# Fitting an antibody to a charged face of a Nudix hydrolase

A surface that mixes acidic and basic side chains with exposed backbone poses an awkward chemical problem: a charge that suits one residue may repel its neighbour, and polar groups need new partners when they give up water. The target here, a bacterial Nudix hydrolase domain-containing protein, presents such a surface to an antibody Fv.

Target sequence: MSSDHSPSPIGPVAATLAAVIHQDRILLIRRANRPDAGRWAFPGGKIRAGETIMAAAHRELTEETGVQGQAMQLFDALDVFDREPSARPLAYSHFILIAVLFRWQQGEPQAGDDALDARWFSNAELDSLDVAHSFDVVRVARRALALATTQDQAGQA

Starting design: VH: QVQLQQSGPRLVRPSQTLSLTCAISGDSVSKRGIRWSWIRQSPSRGLEWLGRTIYHKEWFNEYAVSVKSRITVNPDTSRNQFTLQLNSVTPEDTALYYCARAPNVRKRNYLDYWGQGTLVTVSS VL: QSALTQPASVSGSPGQSITISCTGTSSDVEKYNSFTWYQQHPDKAPKVLLYYASKRASGVSSRFSGSKSGNTASLTISGLQAEDQADYHCSSRGPISPYVFGGGTKLTVL

All structures and shifts in binding described here are computed predictions, and none has been checked by measurement. Binder residues carry the label VH or VL, and all others belong to the target. Numbering runs sequentially along each chain.

## VL CDR3 and the target's strand

What happens when the first round changes VL proline 95 to serine in CDR3?

Predicted affinity rises, and the change is carried forward. VL Ser95 keeps the backbone hydrogen bond to Arg119 and adds a hydrogen bond to Glu125, which proline cannot donate. That may help, as may contacts gained elsewhere: VH Arg106 with the Thr62 backbone, VL Lys31 with Trp120, and VL Tyr32 with Arg119.

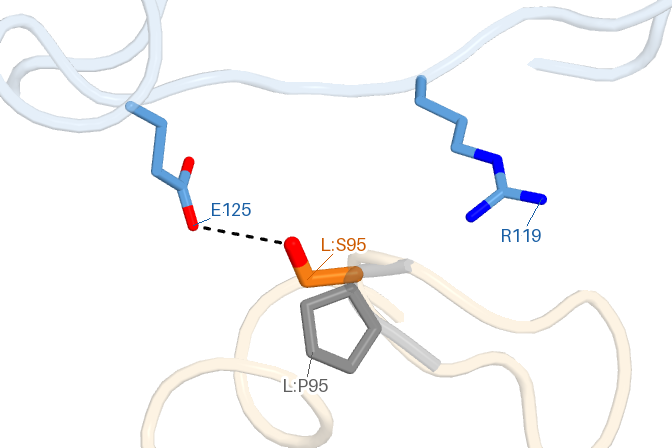
VL proline 95 to serine is shown beside Arg119 and Glu125, with the old side chain gray, the new one orange and target residues blue. Throughout, dashed lines are the polar contacts of just the one model drawn; some don't hold up in repeat predictions, and the text doesn't count them.

## The VH loops and VL CDR1

What follows from changing VH arginine 106 to glutamine in CDR3 and VL serine 34 to arginine in CDR1?

The pair ranks far lower than the best design so far. Beforehand, VH Arg106 hydrogen-bonds to the backbone of Thr62 and Glu63, while VL Ser34 lies against Glu108. The altered complex cannot be modelled reliably, so neither change can be singled out.

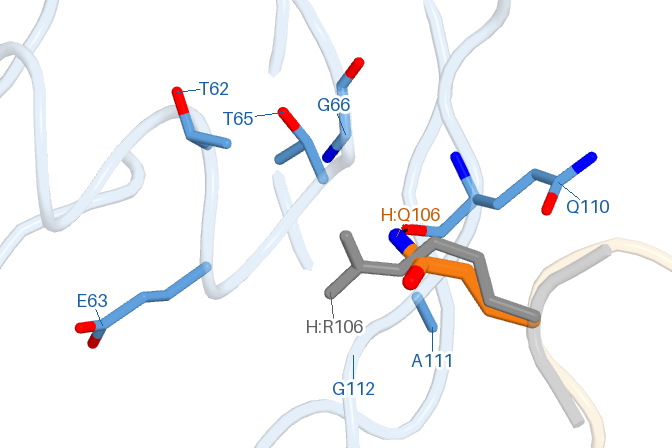
VH arginine 106 to glutamine is shown with Thr62, Glu63, Gln110 and nearby target residues.

How does VH histidine 56 to tyrosine, in CDR2, fare alongside VH arginine 106 to threonine?

Predicted affinity falls. VH Tyr56 preserves the histidine's contacts with Ala32, Leu116 and the Asp113 backbone, and adds packing against Asp113 and Asp114. The short VH Thr106 rests on Gly112, giving up Thr62, Glu63 and Gln110. Losing a long, positive side chain may be the cost, but the tyrosine could also be responsible.

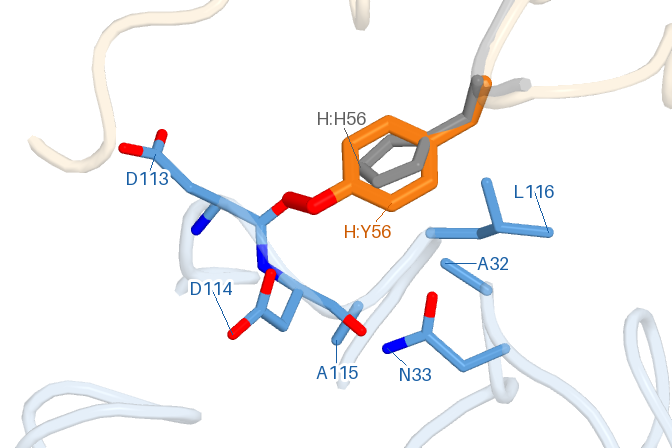
VH histidine 56 to tyrosine is shown with Ala32, Asp113, Asp114 and Leu116.

What does VL serine 27 to threonine do in CDR1?

It underperforms in silico. The serine only grazes Arg25, and the threonine has no lasting partner. Farther away, VL Arg93 loses its salt bridge to Glu108. The local contacts do not explain why an added methyl group should matter.

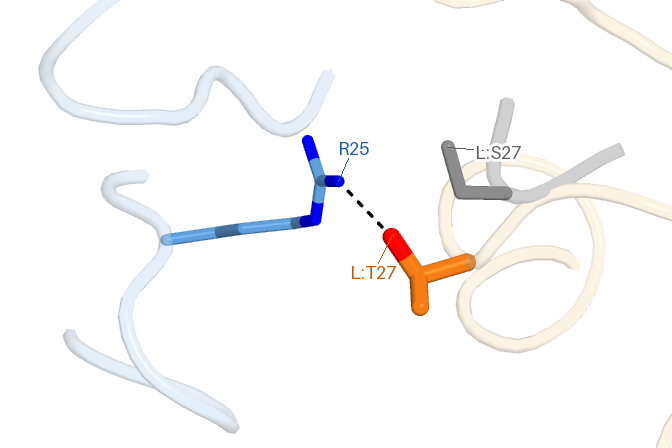
VL serine 27 to threonine is shown near Arg25.

Suppose a round changes both VL tyrosine 32 and VL serine 34 to arginine in CDR1: what results?

Predicted affinity is far lower, and no dependable pose emerges. The design gives up a ring that lies against Glu108, Pro109, Arg119 and Trp120 and hydrogen-bonds to the Trp120 backbone. VL Arg34 has now appeared in two designs without a reliable pose, suggesting that it crowds the site despite Glu108's complementary charge, though it is never tested alone.

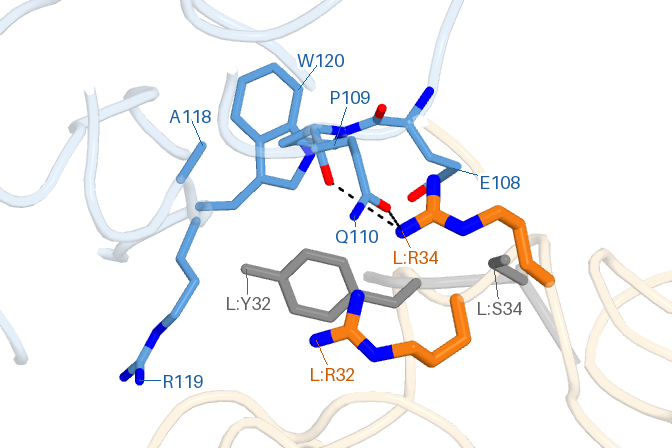
VL tyrosine 32 to arginine and VL serine 34 to arginine are shown with Glu108, Pro109, Arg119 and Trp120.

Where does VH asparagine 109 to glycine, in CDR3, leave the design?

It ranks far lower. The asparagine rests against Gln110, whereas glycine holds no stable contact. VH Arg106 also loses its packing with Gln110, and VL Tyr32 and VL Arg93 lose contacts with Glu108. New contacts with Arg30 and Ala111 apparently do not compensate. Glycine's flexibility may unsettle the loop and its neighbours.

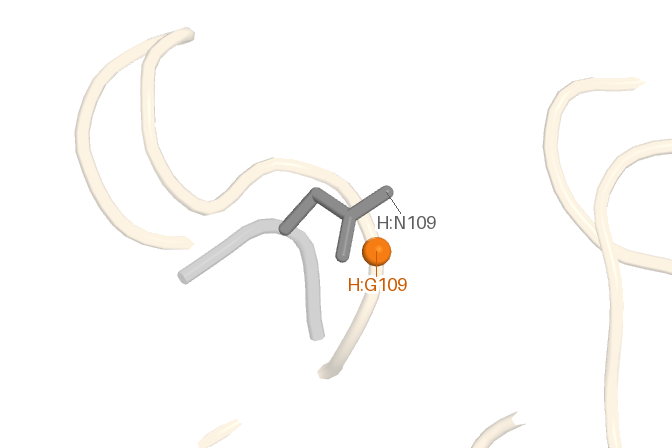
VH asparagine 109 to glycine is shown with the old binder overlaid on the new pose and no target residue close enough to draw.

What is the effect of VL tyrosine 32 to phenylalanine?

The change is predicted to be deleterious. Only a hydroxyl is removed, yet the hydrogen bond to the Trp120 backbone disappears and broad packing shrinks to a brush with Glu108. VL Lys31 also slips off Arg25, and VL Arg93 loses its bridge to Glu108. The hydroxyl probably anchors the ring.

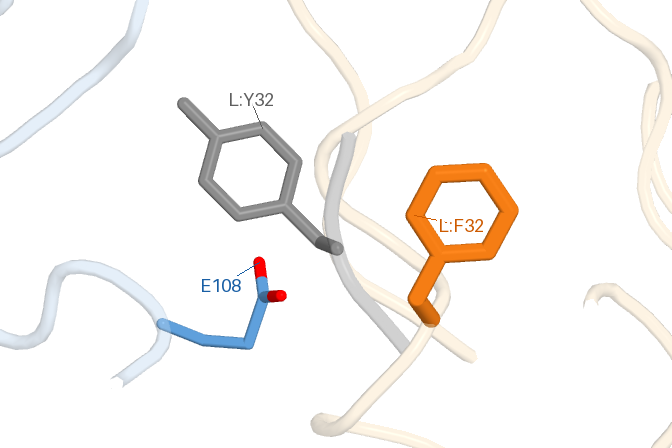
VL tyrosine 32 to phenylalanine is shown near Glu108, with the old binder overlaid on the new pose.

## Around the target's Asp117 and Arg119

How does the design respond to VL isoleucine 96 to serine in CDR3?

Predicted affinity is about unchanged, and the serine is not kept. Either side chain merely skims Arg119, so this position seems to contribute little. VL Tyr32 loses its packing against Arg119 without evident cost.

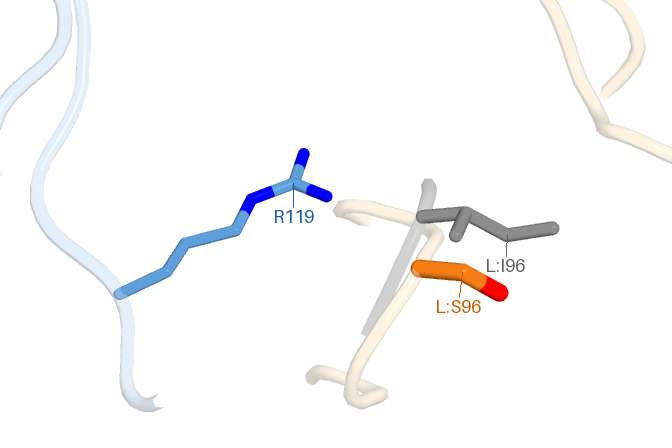
VL isoleucine 96 to serine is shown near Arg119.

What comes of pairing VL asparagine 33 to lysine in CDR1 with VL arginine 93 to glutamine in CDR3?

The pair ranks lower than the best design so far. VL Arg93 forms salt bridges with Glu108 and Asp117 and hydrogen bonds with the backbone of Pro109 and Ala118. Glutamine keeps the Ala118 bond and leans on Arg119 but, being neutral, makes no salt bridges. VL position 33 stays marginal to Glu108, so the missing arginine is the likelier cause, although this round does not isolate it.

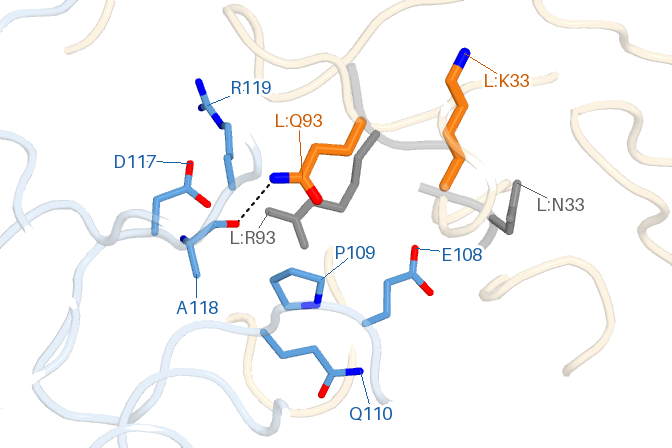
VL arginine 93 to glutamine and VL asparagine 33 to lysine are shown with Glu108, Pro109, Asp117, Ala118 and Arg119.

And what of VL proline 98 to aspartate in CDR3?

Predicted affinity falls. Proline hardly reaches Arg119, while aspartate brings a negative charge close to Asp117. VH Glu62, in the framework, also swaps its salt bridge from Arg119 to Arg30. Repulsion between the carboxylates plausibly outweighs a new backbone hydrogen bond from VL Ser97 to Arg119.

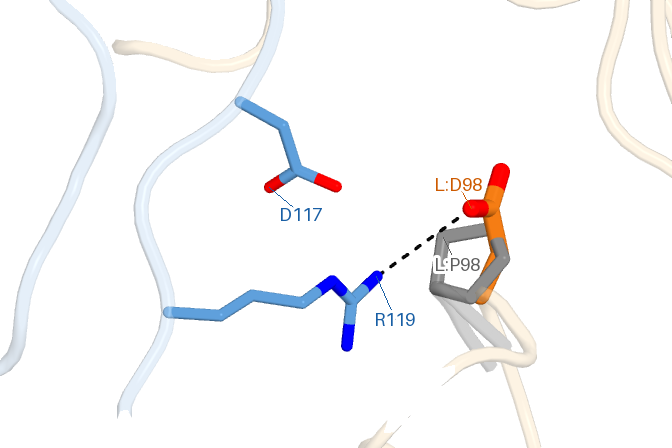
VL proline 98 to aspartate is shown with Asp117 and Arg119.

## VL CDR1 and the surrounding loops

How do VL lysine 31 to phenylalanine in CDR1 and VL isoleucine 96 to leucine in CDR3 perform together?

They outperform the best design so far in silico, and both are carried forward. VL Lys31 lies against Trp120 and the similarly charged Arg25. Phenylalanine keeps both contacts without that repulsion and extends to His22 and Gln23, while VL Ser27 gains a hydrogen bond to Arg25. VL Leu96 still only skims Arg119. The contacts point toward the ring, but the two changes are not separated.

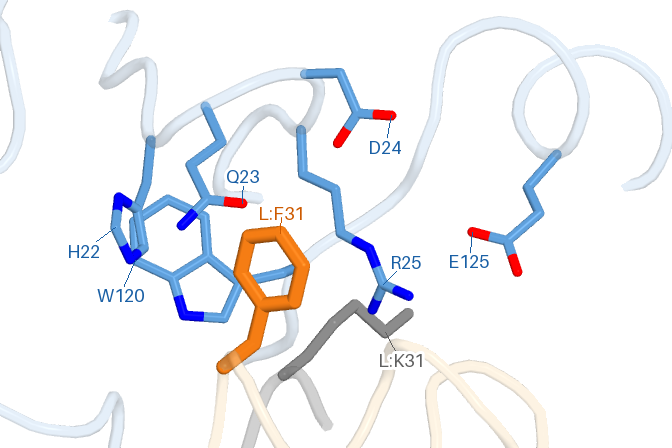
VL lysine 31 to phenylalanine is shown with His22, Gln23, Arg25 and Trp120.

What happens with VH arginine 106 to lysine and VL asparagine 33 to glycine?

The pair is predicted to be neutral and is not adopted. VL Gly33 preserves a hydrogen bond to Glu108 made through its own backbone, which needs no side chain. VH Lys106 loses the arginine's hydrogen bonds to Thr62, Glu63 and Gln110. Those bonds therefore look dispensable, and the length or charge that lysine retains may matter more.

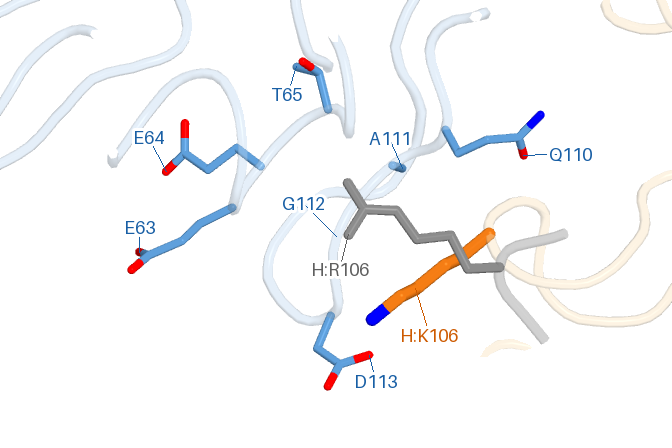
VH arginine 106 to lysine is shown with Glu63, Gln110, Ala111 and Gly112.

Within CDR1, what do VL glutamate 30 to glycine and VL phenylalanine 31 to leucine do?

The design ranks about the same, and neither change is retained. Leucine covers the same target residues as phenylalanine, suggesting that a hydrophobic side chain suffices without being aromatic. VL Glu30 has only faint contacts to lose, and the salt bridge from VL Asp28 to Arg25 disappears without a net penalty.

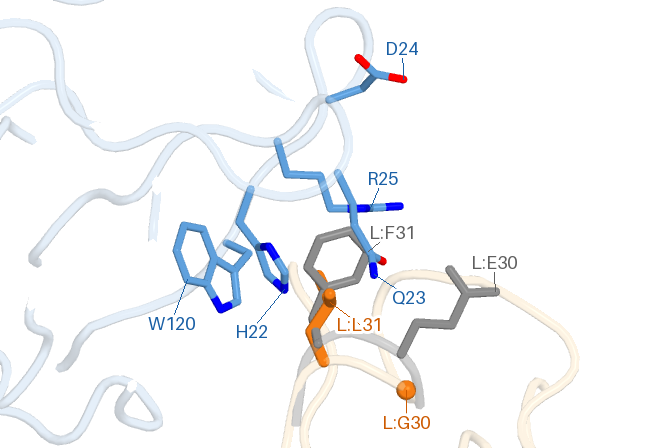
VL phenylalanine 31 to leucine and VL glutamate 30 to glycine are shown with His22, Gln23, Arg25 and Trp120.

## Charge pairs at Arg25 and Asp117

What results from VL aspartate 28 to glutamine in CDR1 with VL proline 98 to tryptophan?

Predicted affinity holds roughly level, so the best design so far stands. Glutamine gives up the salt bridge to Arg25, while tryptophan settles against Asp117. A loss and a gain may cancel, or both may be small. Compared with aspartate, uncharged bulk seems tolerable at VL position 98.

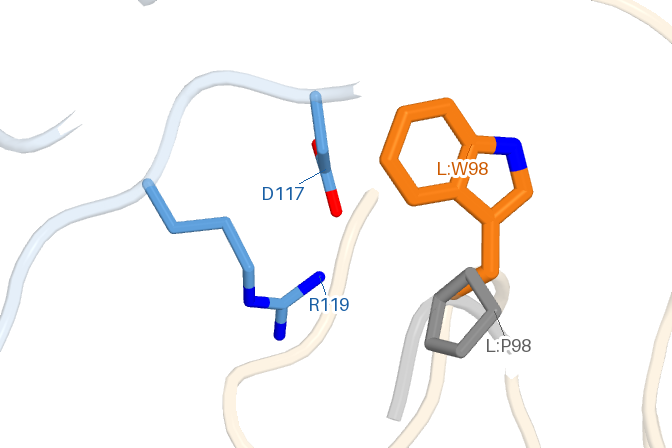
VL proline 98 to tryptophan is shown with Asp117 and Arg119.

How does VH arginine 52 to histidine, in CDR2, combine with VL leucine 96 to lysine?

The combination is predicted to be neutral and is set aside. Neither new residue keeps a stable hold on the target. Removing VH Arg52 ends both an attraction to Asp117 and a repulsion from Arg119, which may offset each other. VL Ser95 also loses its hydrogen bonds to Arg119 and Glu125, so those alone may not explain its earlier benefit.

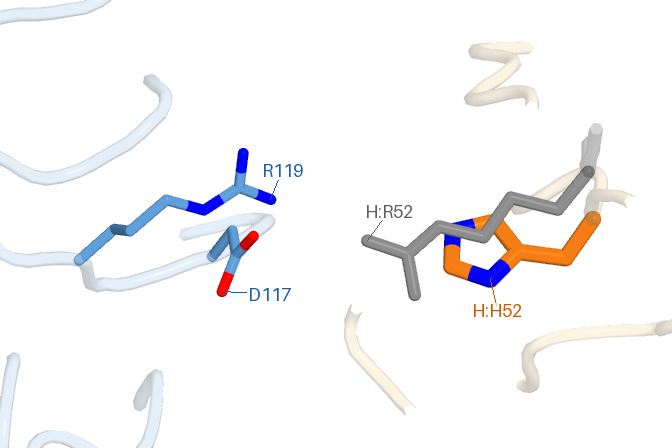
VH arginine 52 to histidine is shown with Asp117 and Arg119.

## The whole interface

The best design overall carries VL proline 95 to serine, VL lysine 31 to phenylalanine and VL isoleucine 96 to leucine. Its predicted affinity is far higher than the starting design's, and its interface is modelled with confidence.

Final design: VH: QVQLQQSGPRLVRPSQTLSLTCAISGDSVSKRGIRWSWIRQSPSRGLEWLGRTIYHKEWFNEYAVSVKSRITVNPDTSRNQFTLQLNSVTPEDTALYYCARAPNVRKRNYLDYWGQGTLVTVSS VL: QSALTQPASVSGSPGQSITISCTGTSSDVEFYNSFTWYQQHPDKAPKVLLYYASKRASGVSSRFSGSKSGNTASLTISGLQAEDQADYHCSSRGSLSPYVFGGGTKLTVL

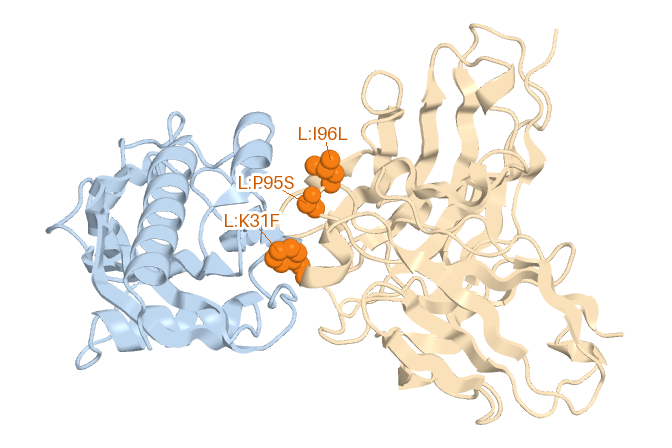
The final complex is shown with the target pale blue, the binder pale orange and side chains that differ from the start as orange spheres.

The predictions favor an interface carried by VL Tyr32, with its hydroxyl on the Trp120 backbone, VH Asn109 in CDR3, and probably VL Arg93 between Glu108 and Asp117. They prefer serine to proline at VL position 95 and serine to threonine at VL position 27. On the weaker evidence of paired changes, they also favor a hydrophobic residue at VL position 31, a small one at VL position 34 and a long, positive one at VH position 106. VL position 96 accepts varied chemistry.

They disfavor glycine at VH position 109, an acid at VL position 98, loss of the VL Tyr32 hydroxyl and, probably, arginine at VL position 34. On this mixed surface, the favored binder puts nonpolar bulk beside Arg25 and Trp120, offers positive charge to Glu108 and Asp117 where there is room, and keeps the residues that appear to hold its loops in place.